# Nanobody design against an Oligella sigma factor

The target is a sigma-70 family RNA polymerase sigma factor from Oligella.

Target sequence: MRNTYLDLRLSQWAEYHSKGYLPSIAERVFFGGDNELSRLEREAHRLTKVKRTAAAIESLNDEYKAIIYGRYLAKMTLKRIGEEIGLSSTTVSRRLSEAGYQIQTFFDTH

Starting nanobody, numbered sequentially along the chain: EVQLVESGGGVVQPGGSLRLSCVASRIIFSKYTMAWYRQTPGNQRDWLATITSRGITFYADSVKGRFTVSRDNAKNTVYLQMNSLRPEDTALYYCRDYTDDYWGQGTLVTVSS

The two are predicted to dock like this:
Amino acid sequence: MRNTYLDLRLSQWAEYHSKGYLPSIAERVFFGGDNELSRLEREAHRLTKVKRTAAAIESLNDEYKAIIYGRYLAKMTLKRIGEEIGLSSTTVSRRLSEAGYQIQTFFDTH
Amino acid sequence: EVQLVESGGGVVQPGGSLRLSCVASRIIFSKYTMAWYRQTPGNQRDWLATITSRGITFYADSVKGRFTVSRDNAKNTVYLQMNSLRPEDTALYYCRDYTDDYWGQGTLVTVSS
């Protein structure tokens, strides 16, 4: 299976770093449903996760970091990333998986 | 504590160029990933460019081909060369380190006739 959890974490990290803030999950406030404390708690939780993800990315070697930045922040294809760093798209795909494994290991041990 | 100081902002006509600098202190700069952002009044900050410790660069689509990020590790400095400036590039420009999540105070760029 694709690692959907990891992809979510990397996407949230990229959103934060694209905008300098983490977009709130837009909760439609309807009658009797507004809970500012719950919204703030969810935002704080997401920010904590984003900061752990950033630490995991910064622990990677530079080639893995470049692939993560290209894929998630700059939203490049694997082919385009390969052109920027001198690798085939197949090699970029394998390196992306290796980086994902190291990030997951970081989460499990930190 | 990391300190980041941006400079090089100013007033320029459309089509002009500016080079921004960001000097970092109290870090092993050669190991840091650095980024540039900008912010217009009443809006959120937008990512523009990132440069890795080894000098690999990535750009937002809005500035690709016009802006170039570079670094000089001997001077603990990251640069943003901005060419073909447009009025919509008017903003406060920040550098940011990704490791400690610090920002500078910003340097103002105004592009107007």

All structures and binding effects here are computed predictions, not measurements.

## CDR3 and CDR2 around the target's Tyr69

The Y98N/T99R/D101G design shows reduced predicted binding relative to the start. In CDR3, the binder's Tyr98 rests against the target's Tyr69 and Leu73, while Thr99 and Asp101 contribute little contact. The variant has no reliable pose. Small, polar Asn may cover that hydrophobic patch poorly, but no mutation is isolated.

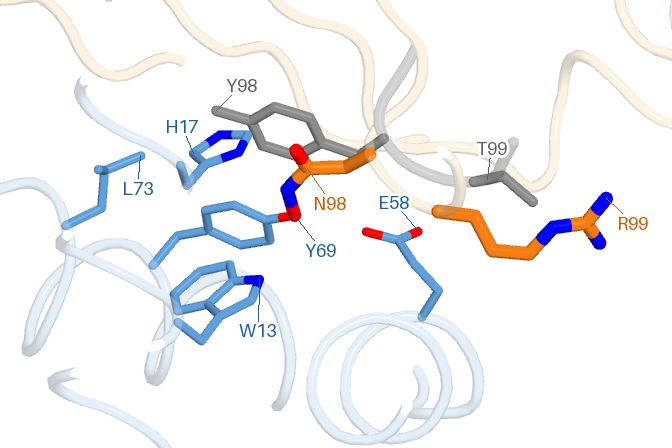
Y98N and T99R near the target's Glu58, Tyr69 and Leu73, with old side chains gray, new ones orange and target residues blue. Only one of the repeated predictions is pictured each time, with dashes for its possible hydrogen bonds; the description keeps to bonds found in a majority of the models.

If T52S/R96S is tested, it should come out behind the starting design. The binder's Thr52, in CDR2, hydrogen-bonds to the target's Asp62 and leans on Tyr69; Arg96, in CDR3, only grazes the target. Ser keeps the hydroxyl but lacks Thr's methyl, which may matter, though the variant's placement is too uncertain to tell.

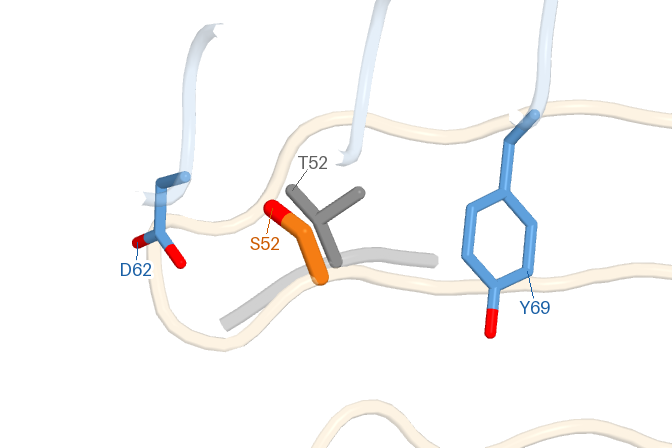
T52S with the target's Asp62 and Tyr69.

The predicted affinity of Y59L/R96T/Y98W comes out about even with the start. The binder's Trp98 keeps the contacts with the target's Tyr69 and Leu73 and adds His17, while positions 59 and 96 lose their faint contacts. The patch appears to accept a larger ring, without a net gain here.

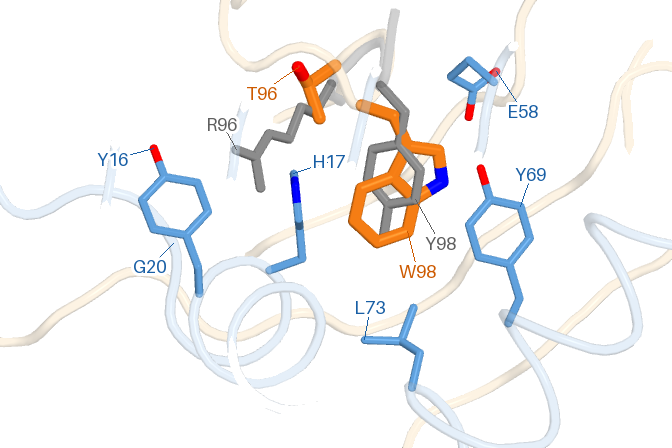
Y98W and R96T near the target's His17, Tyr69 and Leu73.

Y59S/D101V keeps predicted affinity roughly unchanged. The binder's Val101 gains contact with the target's Leu47 and Lys51, and Thr99 settles against Glu58. However, the binder's Thr50 leaves the target's Tyr69, and position 59 no longer brushes Ala74. Gains and losses may cancel.

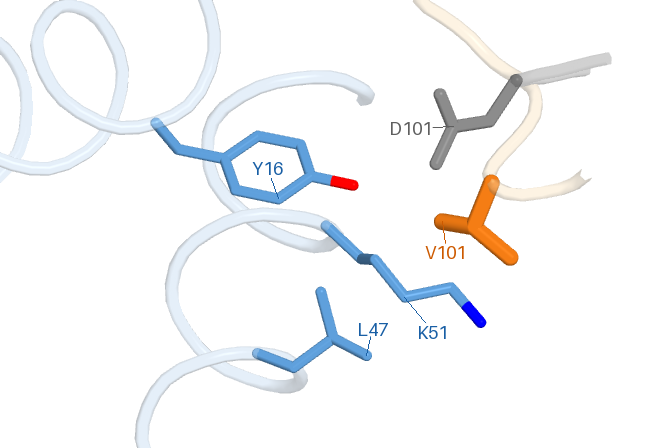
D101V with the target's Tyr16, Leu47 and Lys51.

The Y98M design shows improved predicted binding and becomes the best design so far. The binder's Met98 stays against the target's Tyr69, giving up Leu73 for His17. Trp also reaches His17, so that contact alone is an unlikely explanation; a flexible hydrophobic chain may fit between the two rings better than a rigid one.

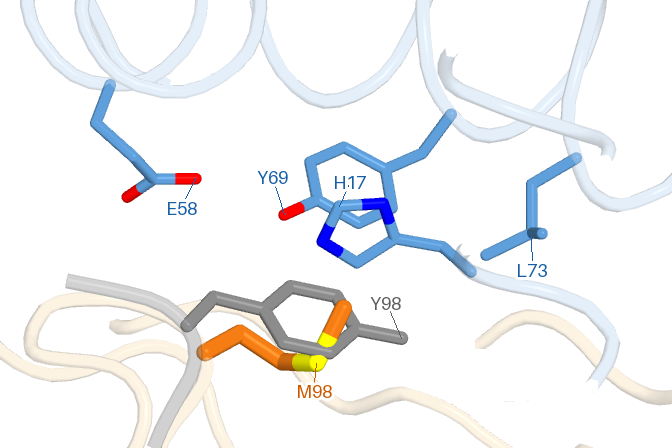
Y98M with the target's His17, Tyr69 and Leu73.

## CDR2 along the target's Asp62 helix

Adding I56L/T57K is expected to leave the binder behind the best design so far. Its Ile56 nestles against the target's Ala66 and Ile85, and Thr57 just reaches Glu84. No dependable pose emerges. Leu's different branching could spoil the fit, or Lys could disturb the loop.

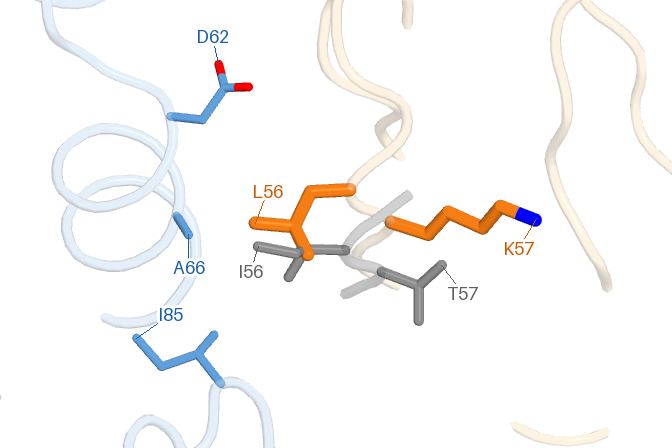
I56L and T57K near the target's Asp62, Ala66 and Ile85.

The modelled affinity of I56G/M98N/T99K falls far behind the best design so far. Gly removes the binder side chain covering the target's Ala66 and Ile85, Asn replaces the Met against His17 and Tyr69, and Lys alters a marginal contact with Glu58. Losing two hydrophobic side chains plausibly explains why the complex cannot be placed reliably.

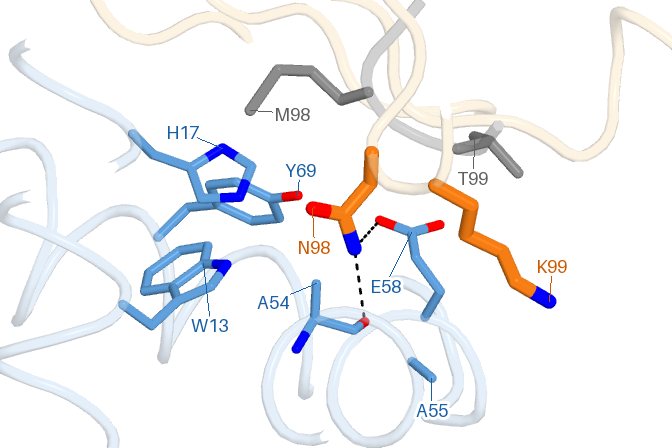
M98N and T99K near the target's His17, Glu58 and Tyr69.

T52S/D101N lowers predicted affinity. In the best design so far, the binder's Thr52 hydrogen-bonds to the target's Asp62, and Asp101 forms a salt bridge with Lys51. Asn removes that charge, and the new pose is uncertain. Ser52 has now appeared in two losing designs, though never alone.

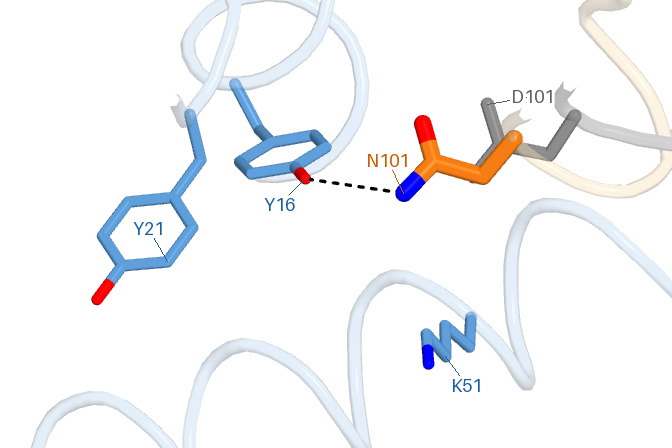
D101N with the target's Tyr16, Tyr21 and Lys51.

The R54K/F58V design shows greatly improved predicted binding, and both mutations are carried forward. The binder's Phe58 spreads across the target's Ala66, Tyr69, Gly70, Ala74 and Met76, whereas Val58 touches only Tyr69. Lys54 keeps Arg's contact with the target's Asp62 and adds a backbone hydrogen bond to it. The binder's Ile56 shifts from Ile85 toward Asp62, and its Thr33 gains a hydrogen bond to Lys65. Removing the bulky ring may let CDR2 seat better on this helix, although the two mutations are not separated here.

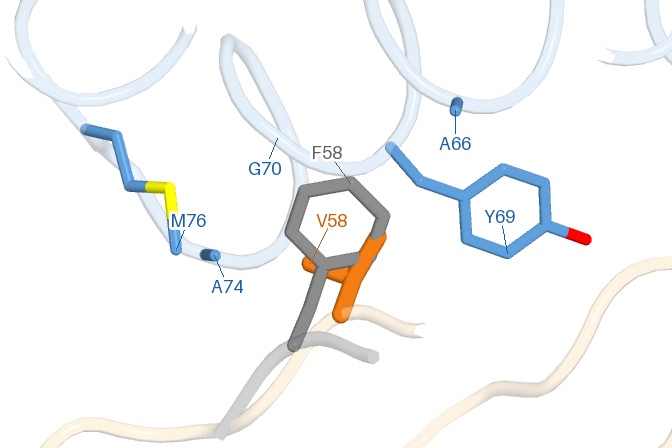
F58V with the target's Ala66, Tyr69, Gly70, Ala74 and Met76.

## Binder positions 50 to 55 and their CDR3 partners

If tested, T50V/S53T/G55L should trail the best design so far. The binder's Val50 still meets the target's Tyr69, Thr53 retains Ser's hydrogen bonds to Asp62, and Leu55 skims Asp62 as Gly does. Thr99 even gains contact with the target's Glu58. The contacts do not explain the loss.

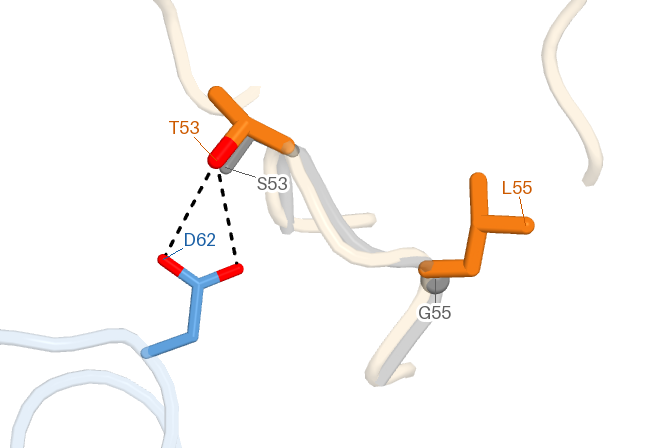
S53T and G55L with the target's Asp62.

The computed affinity of T50R comes out far behind the best design so far. The binder's compact Thr50 sits against the target's Tyr69, and with Arg no convincing pose is found. This single mutation suggests that the site cannot accommodate a long, charged side chain.

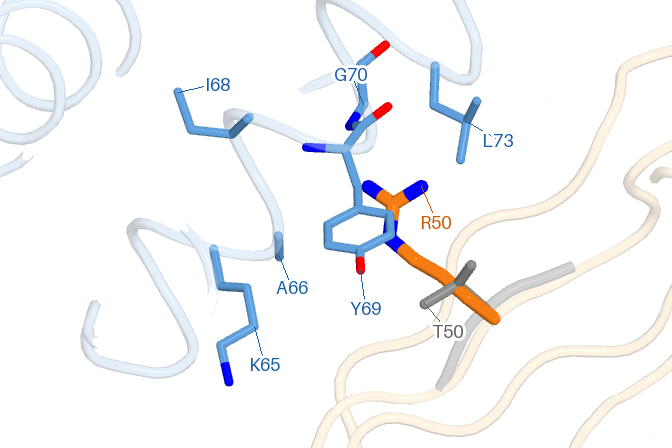
T50R laid onto the earlier design's pose, near the target's Lys65, Tyr69 and Leu73.

T52N/M98Q sharply lowers predicted affinity, leaving the pose unresolved. It replaces the binder's Thr52, which lies against and hydrogen-bonds to the target's Asp62, and Met98, which contacts His17 and Tyr69. Gln resembles Met in length but has a polar tip that may suit those rings poorly. Asn52 could equally be responsible.

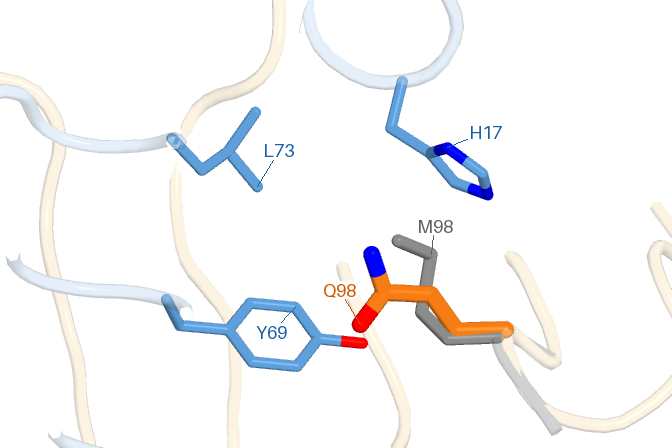
M98Q laid onto the earlier design's pose, near the target's His17, Tyr69 and Leu73.

The T52V/R96K design shows essentially unchanged predicted binding. The binder's Val52 loses the hydrogen bond to the target's Asp62 but fits against Asp62 and Lys65. Lys96 gains a hydrogen bond to the target's His17, and the binder's Arg45 makes a backbone bond with Lys19. Val shares Thr's branched shape, so shape may matter more than the hydroxyl, unless the new bonds mask a loss.

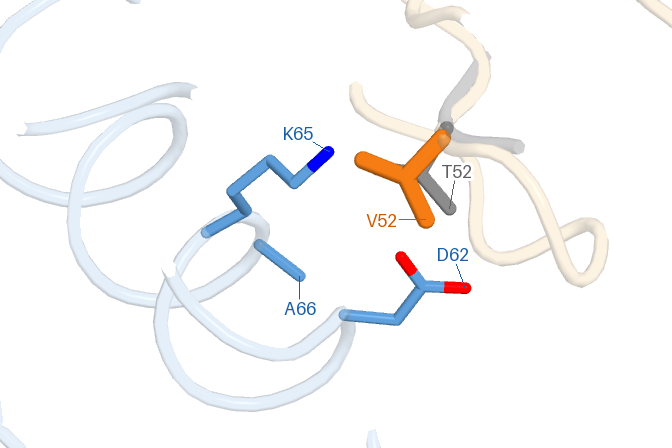
T52V with the target's Asp62, Lys65 and Ala66.

T52P is expected to land far behind the best design so far. Pro removes the binder hydroxyl that bonds to the target's Asp62, and no trustworthy pose remains. Since Val also lacks that hydroxyl, the likelier cause is Pro's constrained backbone distorting CDR2.

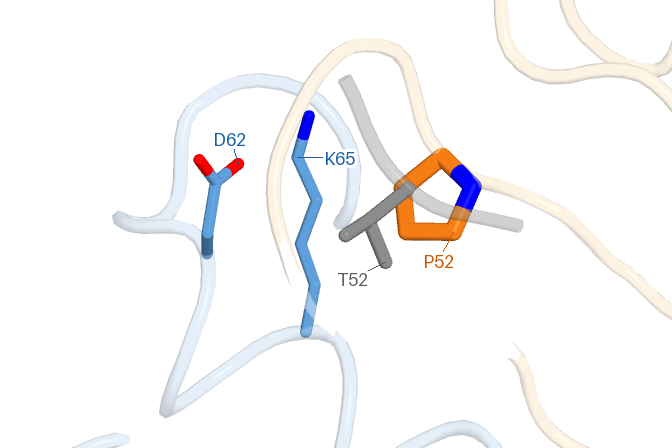
T52P with the target's Asp62 and Lys65.

## Contacts from the target's Lys51 to Met76

The predicted affinity of D101N comes out about level with the best design so far. The binder's salt bridge to the target's Lys51 disappears, and Asn makes no lasting contact. That charge pair seems dispensable, which points toward Ser52 as the liability in T52S/D101N, although the background has since changed.

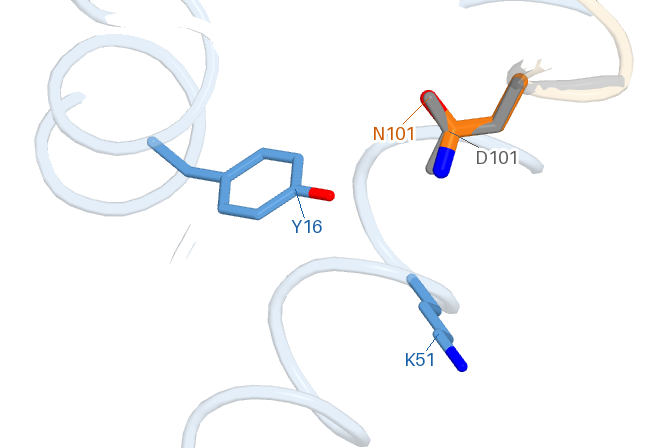
D101N with the target's Tyr16 and Lys51.

V58F/M98F greatly lowers predicted affinity. The binder's Phe58 regains its broad footprint from the target's Ala66 to Met76, and Phe98 adds Leu73 to His17 and Tyr69. Meanwhile, the binder's Thr33 loses its hydrogen bonds to the target's Glu58 and Lys65, Thr52 trades packing against Asp62 for Tyr69, and Ile56 returns to Ile85. The rings touch more residues but may hold the loops in a less favorable position.

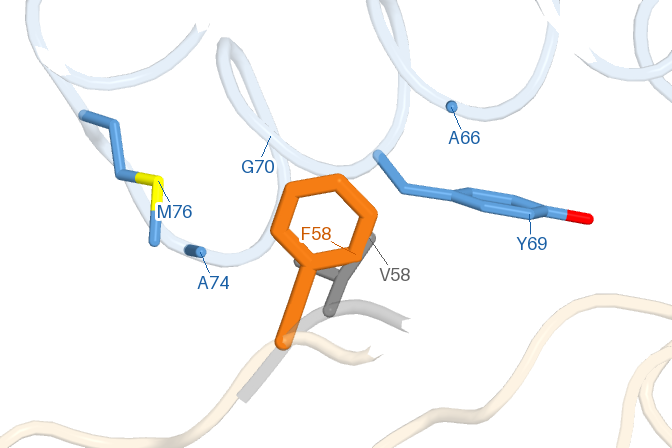
V58F with the target's Ala66, Tyr69, Gly70, Ala74 and Met76.

The K31I/T57P/T99R design shows improved predicted binding and becomes the best design so far. In CDR1, the binder's Ile31 makes a backbone hydrogen bond to the target's Lys65, where Lys31 has no stable contact. Arg99 exchanges Thr's hydrogen bond to the target's Glu58 for packing against Ala55 and Glu58. Pro57, like Thr57, stays clear of the target. The binder's Thr33 swaps its bond to Lys65 for a backbone bond to Glu58, and Thr52 reaches Ala66. Removing a positive charge near the target's Lys65 or stiffening CDR2 might help, but no mutation can be credited alone.

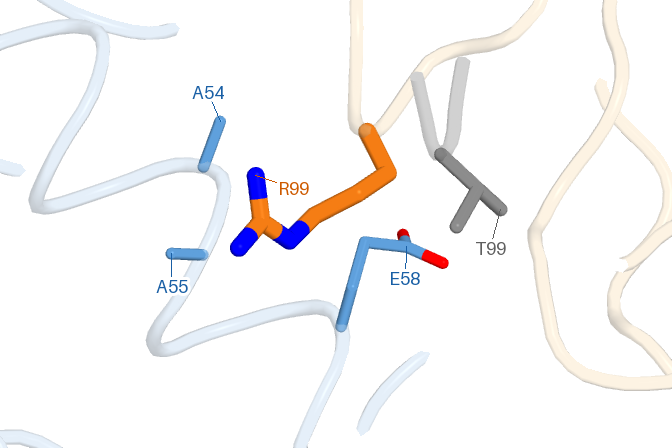
T99R with the target's Ala54, Ala55 and Glu58.

If T50I is tested, it should finish about level with the best design so far. The binder's Ile50 lies against the target's Tyr69 just as Thr does. The hydroxyl appears unnecessary, and the extra hydrophobic bulk brings no evident benefit.

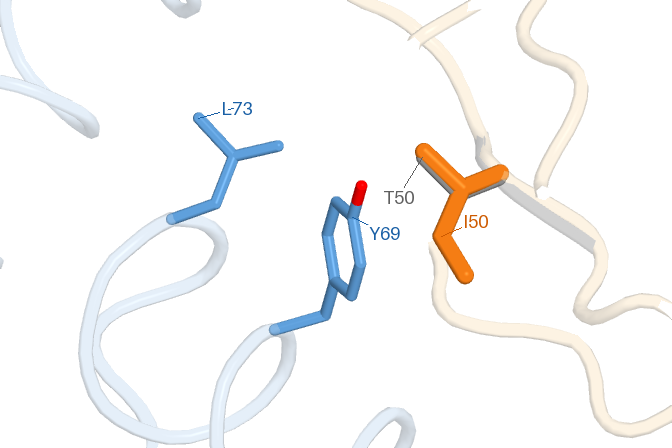
T50I with the target's Tyr69 and Leu73.

## The whole interface

The overall best design carries K31I/R54K/T57P/F58V/Y98M/T99R. It has a confidently modelled interface and is predicted to bind far better than the start.

Final sequence: EVQLVESGGGVVQPGGSLRLSCVASRIIFSIYTMAWYRQTPGNQRDWLATITSKGIPVYADSVKGRFTVSRDNAKNTVYLQMNSLRPEDTALYYCRDMRDDYWGQGTLVTVSS

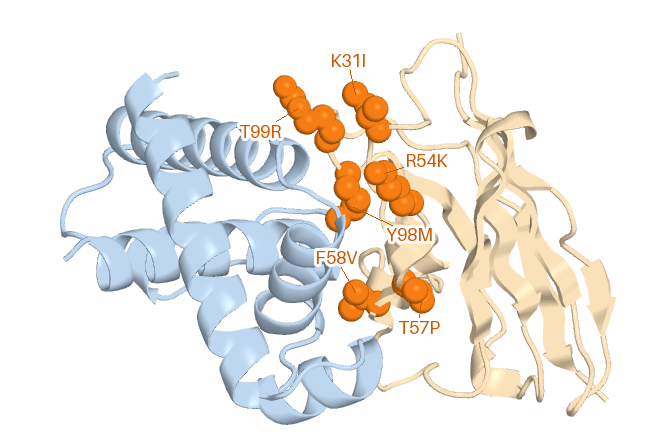
The final complex, with the target pale blue, the binder pale orange and side chains that differ from the start as orange spheres.

The predictions favor a binder that surrounds the target's Tyr69 with modestly sized side chains: Thr33, Thr or Ile at 50, Val58 and a flexible, hydrophobic Met98 that also meets His17. The target's Asp62 is held by hydrogen bonds from the binder's Thr52, Ser53 and Lys54, with hydrophobic Ile56 alongside at Ala66. Position 52 appears to want a small, branched residue. Ile31, Pro57 and Arg99 are favored as a group, with Ile31 and Arg99 reaching the target's Lys65 and Glu58, respectively.

The unmutated framework supplies the other side of the modelled interface: the binder's aromatic Tyr37, Trp47 and Trp103 cover the target's His17, Ser18, Gly20, Leu73 and Ala74, and acidic Asp46 pairs with Lys19. Binder positions 59, 96 and 101 look more tolerant.

The predictions argue most clearly against Arg50 and Pro52 in the binder. From combined mutations only, they also discourage Ser or Asn at 52, Leu or Gly at 56, Asn or Gln at 98, and Phe at both 58 and 98. Around the target's Tyr69, they favor a close fit over a larger footprint.